The starting design is a 119-residue nanobody that lays its framework face and binding loops against helices and neighbouring loops of a DUF1330 domain-containing protein from Gammaproteobacteria. All structures and binding changes described here are computed predictions, not measurements.

Target sequence: MTVFYVVNYDVADAELYAQYNPGLNHVTANTVAKHGGKILVATNESQTLSGRCLQMKVIIQFPSREAALAWDNDIEYRDAKLIRMAATTNIDCYIVDKLVVPS

Starting design: QVQLQESGGGLVQPGGSLRLSCAASGFTLSDDFLYWVRQAPEKGLEWVSTIEDPGNDIYYKDSVKGRFTVSRDNAKNTLYLQMNSLKPEDAAQYYCARKNDDSSKSNYRGQGTQVTVSS

Predicted starting complex, target first:
Amino acid sequence: MTVFYVVNYDVADAELYAQYNPGLNHVTANTVAKHGGKILVATNESQTLSGRCLQMKVIIQFPSREAALAWDNDIEYRDAKLIRMAATTNIDCYIVDKLVVPS
Amino acid sequence: QVQLQESGGGLVQPGGSLRLSCAASGFTLSDDFLYWVRQAPEKGLEWVSTIEDPGNDIYYKDSVKGRFTVSRDNAKNTLYLQMNSLKPEDAAQYYCARKNDDSSKSNYRGQGTQVTVSS
Repeated sequence: MTVFYVVNYDVADAELYAQYNPGLNHVTANTVAKHGGKILVATNESQTLSGRCLQMKVIIQFPSREAALAWDNDIEYRDAKLIRMAATTNIDCYIVDKLVVPS
Repeated sequence: QVQLQESGGGLVQPGGSLRLSCAASGFTLSDDFLYWVRQAPEKGLEWVSTIEDPGNDIYYKDSVKGRFTVSRDNAKNTLYLQMNSLKPEDAAQYYCARKNDDSSKSNYRGQGTQVTVSS
């Protein structure tokens, strides 16, 4: 079942964050692709309609929850993830199922 | 008034050892997300190690695993980086840092301490 891995956050250390984005963008892209994922959204430019405005918004599609979790725990991604987590704050991160509309 | 002050840098020969200290004030180390970073001349800031939550998980950059060890002394409110088997590529200004939970502010970082590795 197709799922979406969603992570939103603010940048709290711009110098360190640069090591992750753009510095390790190739690691993120390669490991996502390794697990069958596709990055659909990765942007710091969004229009807030209401509520809290987090700086970065990321949505990654995966073919299954198992694939998304395997990517999230991939040793090849781990250092990049640790750098991102150190350089960011107010992190919202979750996995949701794609809506399946019955016919 | 969160402050971090690094010390213990100096000049060592390749293969030598140093222990860096990071004295914290204005907060308690035991409850925080902490990391070490370094910057060599003409290079960007480089992540070295993360300490995630009090005493639970410590992660290292691959090139320093087995040579560097992070520890803390909660009674002294001080974080340590023990650096063994130092190489010329380890020469840098070293900083300790604390993740800031307040999105309106940047993470806290000290002034740094210089490590020089000479042949």

Numbering runs sequentially along each chain, not by an antibody scheme. The binder's Tyr35, Val37 and Leu45 gather around target Leu16, while its Phe33, Trp47 and Tyr59 cover the target's helical stretch from Arg78 to Ala86. The third binding loop, CDR3, forms hydrogen bonds through Lys99, Asn100, Ser103 and Asn107, and framework Arg109 pairs with the target's acidic Asp13 and Glu15. Each round edits the binder, beginning from the best design so far and being compared with it.

Round 1 introduces Phe33Gln/Tyr35Val, and the result is a large decline in predicted binding. Originally Phe33 rests on target Met85 and Ala86, while Tyr35 covers target Leu16 and Ala86 and hydrogen-bonds to Asp13. The variant cannot be placed reliably, but removing both rings plausibly leaves this nonpolar patch poorly covered.

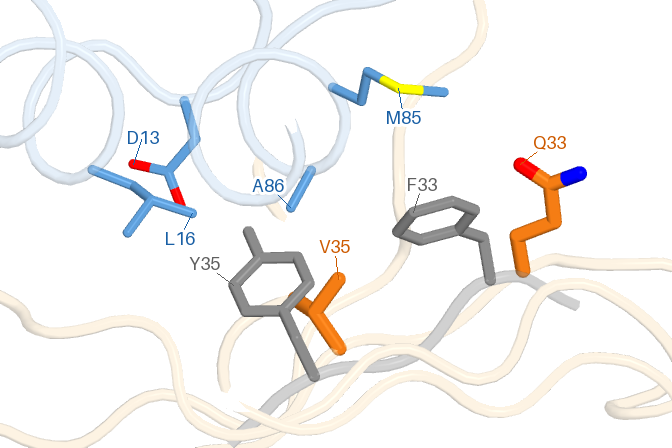
Phe33Gln/Tyr35Val beside target Asp13, Leu16, Met85 and Ala86, with old side chains gray, new ones orange and target residues blue. Throughout, dashed lines are the polar contacts of just the one model drawn; only those that persist from model to model count as bonds in the text.

Carrying Phe33Leu/Asp101Leu/Ser106Asp in round 2, the modelled complex appears less stable than the best design so far. Binder Asp101 and Ser106 only graze the target, so suspicion falls on position 33, where leucine stays hydrophobic but offers target Met85 and Ala86 less surface. The new pose is too uncertain to confirm this.

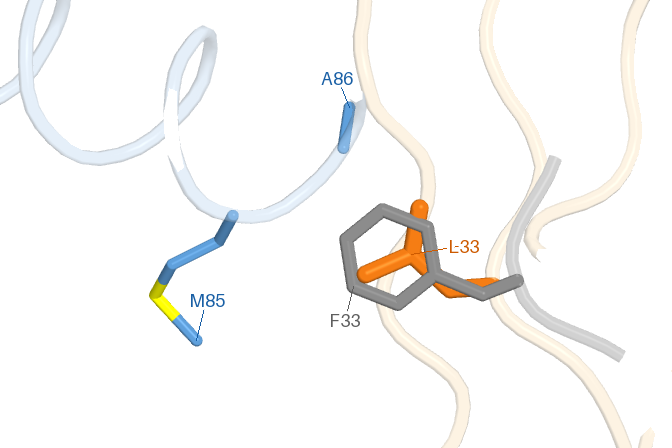
Phe33Leu beside target Met85 and Ala86.

In round 3, the effect of Phe33Leu/Ser103Thr/Asn107Ile on predicted binding is strongly negative. Binder Ser103 hydrogen-bonds to target Asn90, and Asn107 to the backbone of target Ala12 and Ala86. No dependable pose emerges, but branched side chains may fit these polar sites badly, compounding the loss of the ring at 33.

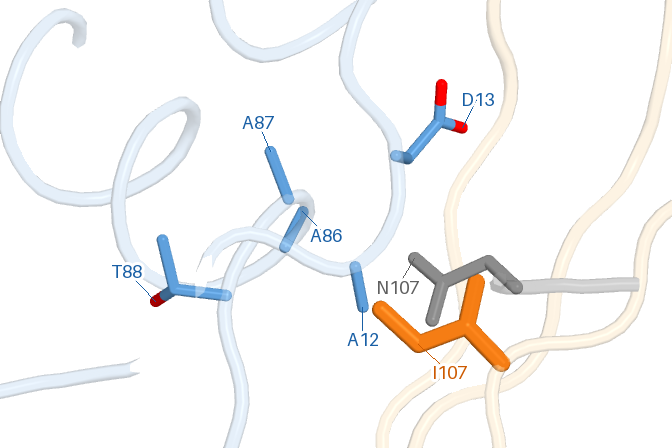
Asn107Ile with target Ala12, Asp13 and Ala86.

Round 4 gives the mutant Tyr59Phe/Asn107Met; predicted target binding is greatly diminished. Binder Tyr59, which lies against target Arg78 and Leu82, loses only its hydroxyl, whereas position 107 trades a polar amide for a nonpolar chain beside target Asp13. The latter seems the harsher change, though the variant's contacts are unresolved.

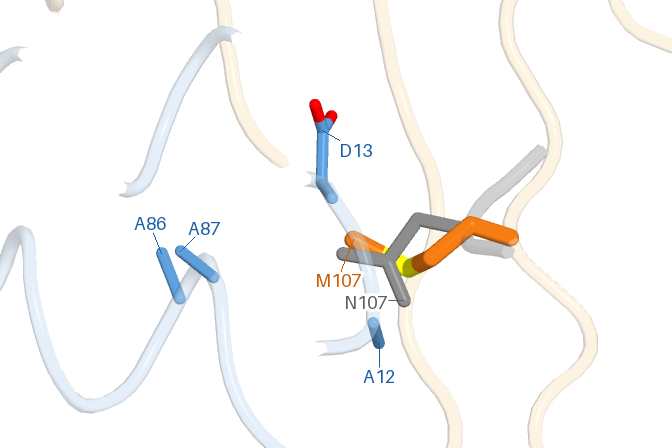
Asn107Met near target Ala12, Asp13, Ala86 and Ala87.

With Phe33Arg/Tyr35His in round 5, the binder is predicted to hold the target far less tightly. Its placement is uncertain, but arginine would bring charge to target Met85 and Ala86, and histidine would offer target Leu16 a smaller, more polar ring. As in round 1, weaker hydrophobic packing is a reasonable inference.

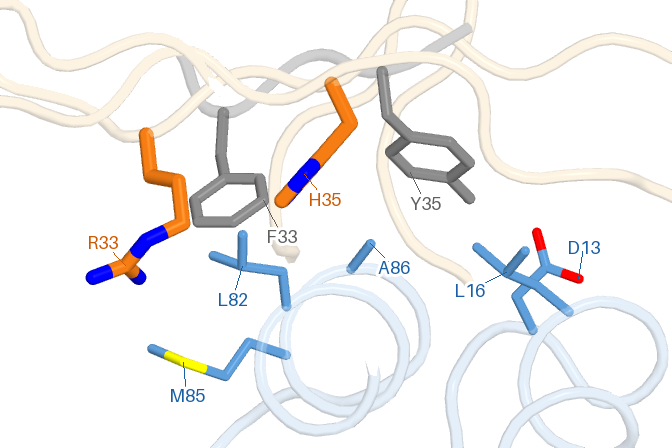
Phe33Arg/Tyr35His with target Asp13, Leu16, Leu82, Met85 and Ala86.

The reading of Lys99Thr/Lys105Met in round 6 is a large loss in predicted affinity. Binder Lys99 lies along target Met85 and hydrogen-bonds to the backbone of Met85 and Thr88, while Lys105 merely brushes target Ala12. Threonine is probably too short to reach those backbone groups, although there is no trustworthy pose to check.

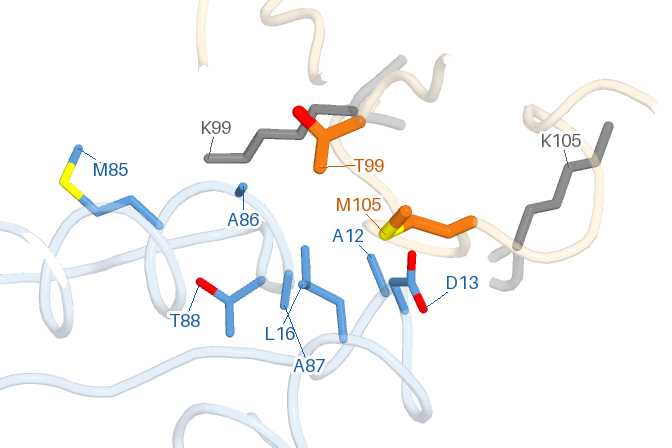
Lys99Thr/Lys105Met laid onto the earlier design's pose, near target Ala12, Met85 and Thr88.

Introducing Tyr59Gly/Lys105Val in round 7 brings a decline in computed binding. Glycine removes the entire side chain that meets target Arg78 and Leu82, and valine replaces a lysine with little contact. Lost packing at binder position 59 is the likelier cause, but the new arrangement remains undetermined.

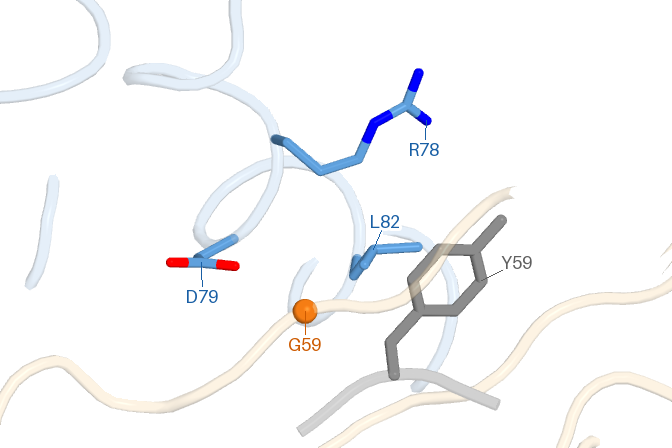
Tyr59Gly beside target Arg78, Asp79 and Leu82.

Carrying Phe33Trp/Asn107Trp in round 8, the predicted complex appears much less stable than the best design so far. Both original residues contact target Ala86, so two bulky indoles could crowd the same spot. Without a settled pose, that crowding is a conjecture.

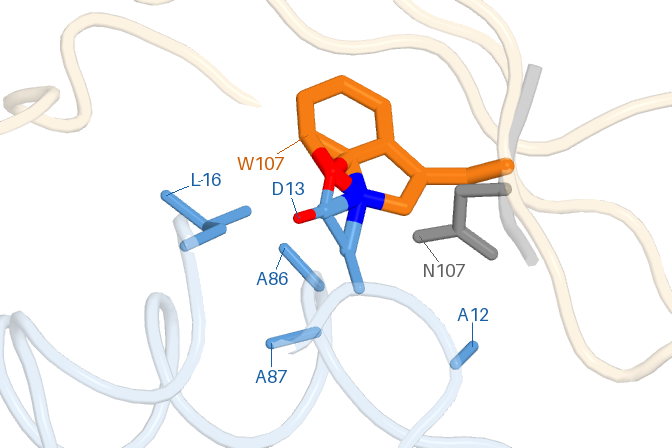
Asn107Trp among target Ala12, Asp13, Leu16 and Ala86.

The effect of Lys99Asn/Asp101Tyr on modelled binding in round 9 is strongly negative. Binder Asp101 only skims target Thr89 and Asn90, which points to position 99. The variant's geometry is unclear, but asparagine, like threonine, lacks the reach and charge that lysine presents to the target backbone.

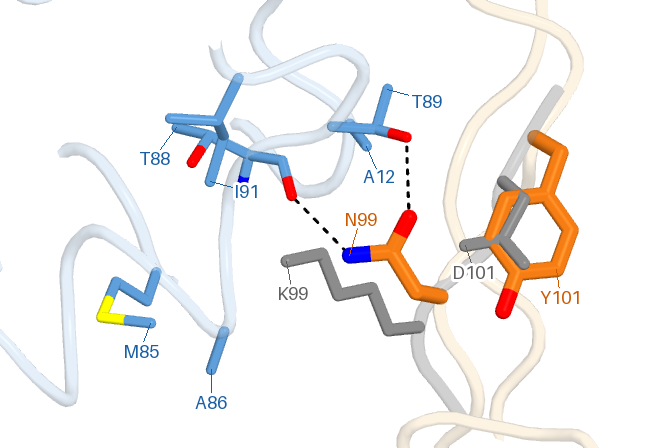
Lys99Asn/Asp101Tyr with target Met85, Thr88 and Thr89.

Round 10 gives the mutant Tyr59Phe/Asp101Asn/Ser103Ala; predicted binding is diminished. These mild substitutions remove hydroxyls from binder residues lying against target Arg78 and Leu82 at one site, and Asp10 and Asn90 at another. Either loss could matter, but no reliable structure distinguishes them, and the starting design remains the best so far.

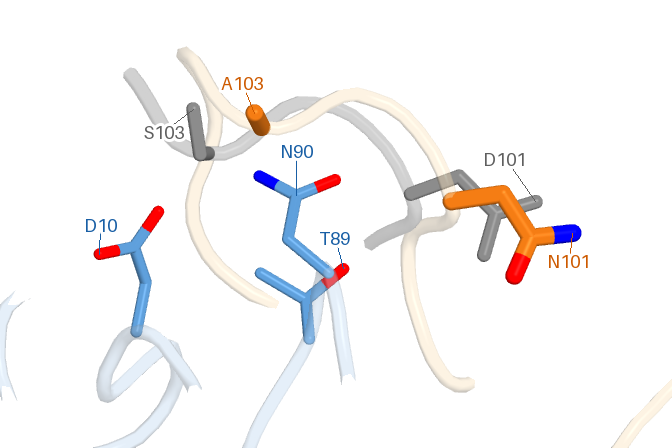
Asp101Asn/Ser103Ala near target Asp10, Thr89 and Asn90.

With Asp101Tyr/Ser106Asp in round 11, the binder is predicted to bind about as tightly as before. Both positions stay at the fringe of the interface, although binder Arg109 loses its salt bridge to target Asp13. The edits are not kept, but the tolerance of Tyr101 here supports the inference that Lys99Asn drives the decline in round 9.

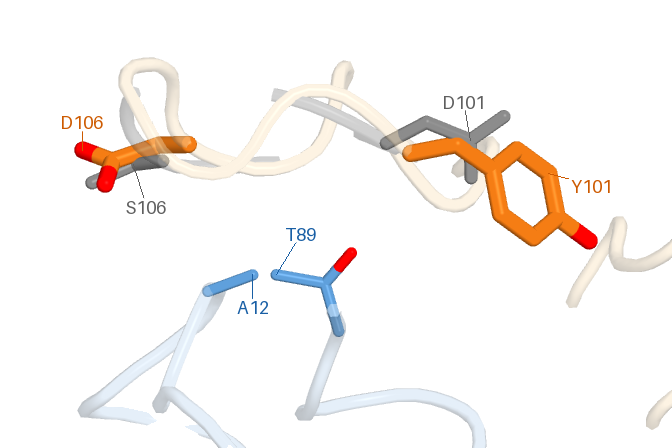
Asp101Tyr/Ser106Asp with target Ala12 and Thr89.

For Asn100Ala/Ser103Gly in round 12, the prediction is a gain in affinity. Binder position 100 gives up its backbone hydrogen bond to target Thr89, and position 103 leaves target Asp10. However, Gly103 bonds to target Asn90 through its own backbone, and binder Asp102 gains a hydrogen bond to the Asn90 backbone. Smaller residues may let the loop settle more comfortably along this edge. Both edits are carried forward.

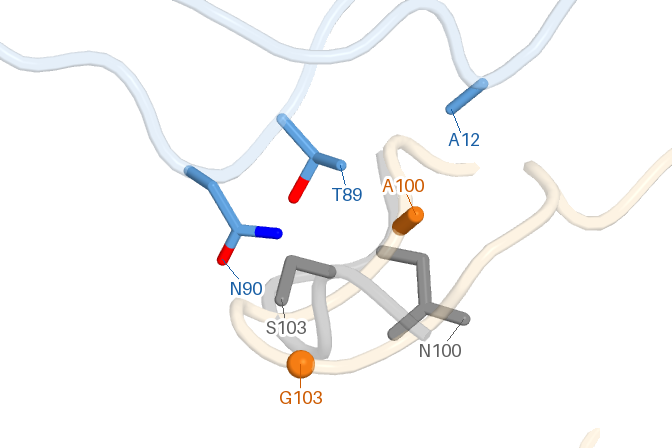
Asn100Ala/Ser103Gly near target Ala12, Thr89 and Asn90, with the old binder laid onto the new pose.

Round 13 introduces Lys99Ala/Gly103Leu/Ser106Ile, and a steep decline in predicted binding follows. Alanine cannot reproduce the lysine's bonds to the backbone of target Met85 and Thr88, and leucine may disturb the loop shape that glycine allows beside target Asn90. Both explanations are tentative, since the variant finds no well-defined position.

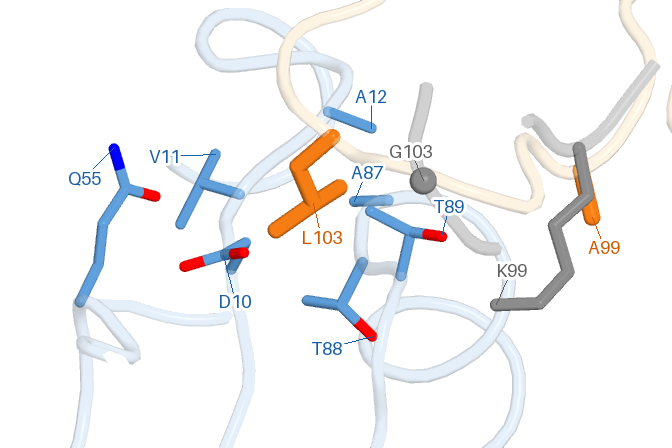
Lys99Ala/Gly103Leu laid onto the earlier design's pose, near target Asp10, Ala12, Thr88 and Thr89.

Carrying Asp102Glu/Ser104Lys in round 14, the modelled complex appears more stable than the best design so far. Glu102 exchanges the hydrogen bond to target Asn90 for packing against it and forms a salt bridge with target Arg52, plausibly through its extra reach. Lys104 bonds to Asn90 through its backbone, so its charge may be incidental. Binder Ala100 and Lys105 now rest on target Thr89 and Asp10 respectively, while binder Asp101 loses a backbone bond to Thr89. Both edits are kept.

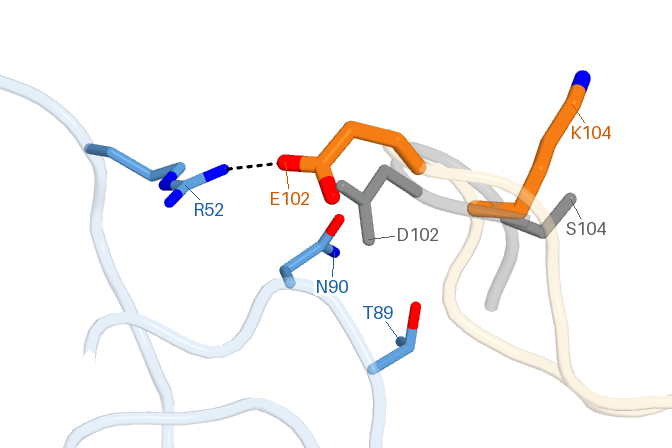
Asp102Glu/Ser104Lys with target Arg52, Thr89 and Asn90.

In round 15, the effect of Ala100Val/Lys105Leu on computed binding is negative. Val100 still meets target Thr89 but lacks the backbone hydrogen bond that alanine now makes there, and binder Lys104 loses its bond to target Asn90. Leu105 stays against target Asp10 without offering a complementary charge. Retained packing apparently does not make up for the polar losses.

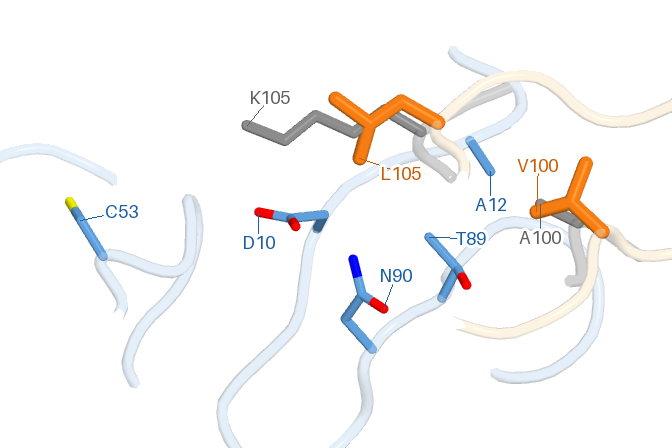
Ala100Val/Lys105Leu beside target Asp10, Ala12, Thr89 and Asn90.

Round 16 gives the mutant Asp32Tyr/Ser106Arg/Asn107Arg; predicted target binding is enhanced. Arg107 keeps the packing against target Ala12 and Asp13 and replaces asparagine's hydrogen bonds with salt bridges to Asp13 and Glu15. Binder Asp101 regains its backbone bond to target Thr89, while Lys104 loses its own to target Asn90. Neither Tyr32 nor Arg106 holds a lasting contact, so Arg107 is the likeliest contributor, although all three make the binder more positive and none is tested alone. All are carried forward.

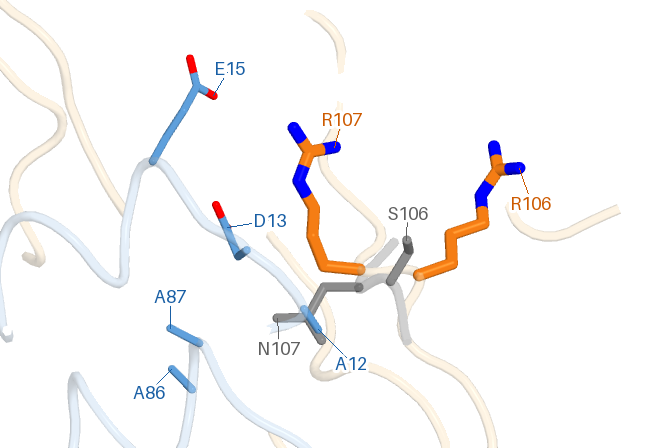
Ser106Arg/Asn107Arg with target Ala12, Asp13, Glu15 and Ala86.

With Tyr35Asp/Arg107His in round 17, the binder is expected to bind far less tightly. Aspartate would put a negative charge where a ring covers target Leu16 and Ala86, and the shorter, mostly neutral histidine is unlikely to sustain salt bridges to target Asp13 and Glu15. The pose is too doubtful to show either effect directly.

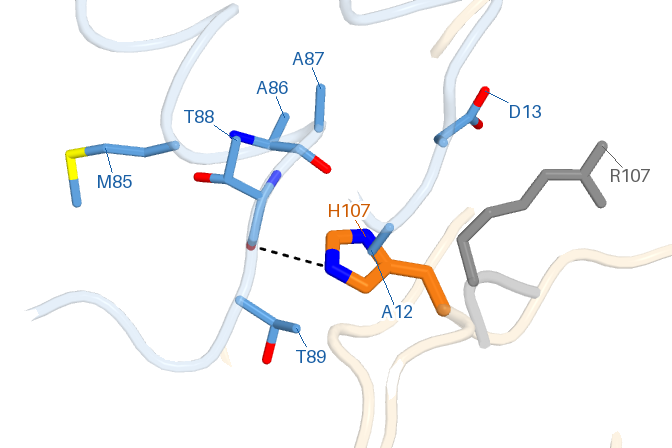
Arg107His near target Ala12, Asp13 and Ala86.

The reading of Ala100Val/Arg107Lys in round 18 is a loss in predicted affinity. Lys107 keeps the salt bridge to target Glu15 but loses the one to Asp13, along with the packing on Ala12. New contacts from binder Val100 to target Ala12 and binder Phe33 to target Leu82 do not compensate. Arginine's broad guanidinium may span the two acids better, though Val100 also features in the decline of round 15.

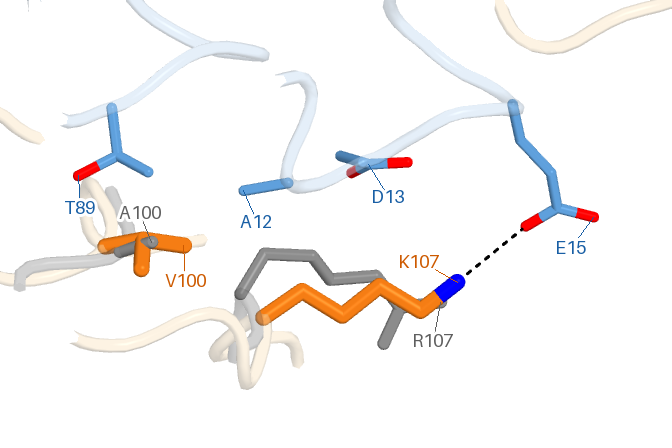
Ala100Val/Arg107Lys with target Ala12, Asp13, Glu15 and Thr89.

Introducing Phe33Met/Asp101Phe in round 19 produces a decline in modelled binding. Met33 still lies on target Met85 and Ala86, and Phe101 preserves the backbone bond to target Thr89, so the contacts do not explain the result.

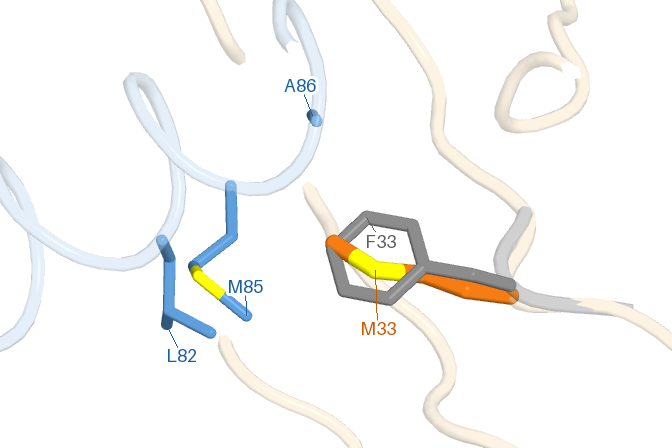
Phe33Met beside target Leu82, Met85 and Ala86.

The best design overall is that of round 16, which carries Asp32Tyr/Asn100Ala/Asp102Glu/Ser103Gly/Ser104Lys/Ser106Arg/Asn107Arg. It is predicted to bind far better than the starting design, with moderate confidence in the modelled interface.

Final design: QVQLQESGGGLVQPGGSLRLSCAASGFTLSDYFLYWVRQAPEKGLEWVSTIEDPGNDIYYKDSVKGRFTVSRDNAKNTLYLQMNSLKPEDAAQYYCARKADEGKKRRYRGQGTQVTVSS

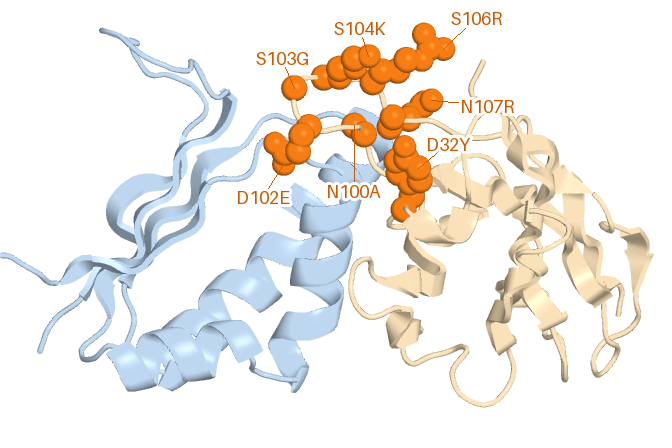
The whole final complex, with the target pale blue, the binder pale orange and side chains that differ from the start as orange spheres.

Against this target, the predictions favor a hydrophobic centre bordered by polar and charged contacts. Binder Phe33, Tyr35 and Tyr59 cover target Leu16, Leu82, Met85 and Ala86, supported by Val37, Leu45 and Trp47, which are never edited. Every variant that alters Phe33, Tyr35 or Tyr59 fares worse, even with another aromatic. Every variant lacking Lys99 fares much worse, suggesting a need for a long hydrogen-bond donor that reaches the backbone of target Met85 and Thr88. Because edits always come in groups, these single-position preferences are inferences.

Along target Thr89 and Asn90, the predictions favor small binder residues, alanine at 100 and glycine at 103, in a loop that bonds through its backbone. Glu102 and Lys104 are favored as a pair, although the salt bridge to target Arg52 is not among the final contacts. Near the target's acidic Asp10, Asp13 and Glu15, the favored side chains are positive: lysine at binder position 105 and arginine at 107 and 109. The changes to avoid are replacing the central aromatics, shortening Lys99, branching the side chain at 100 or 103, and placing a hydrophobic residue at 107.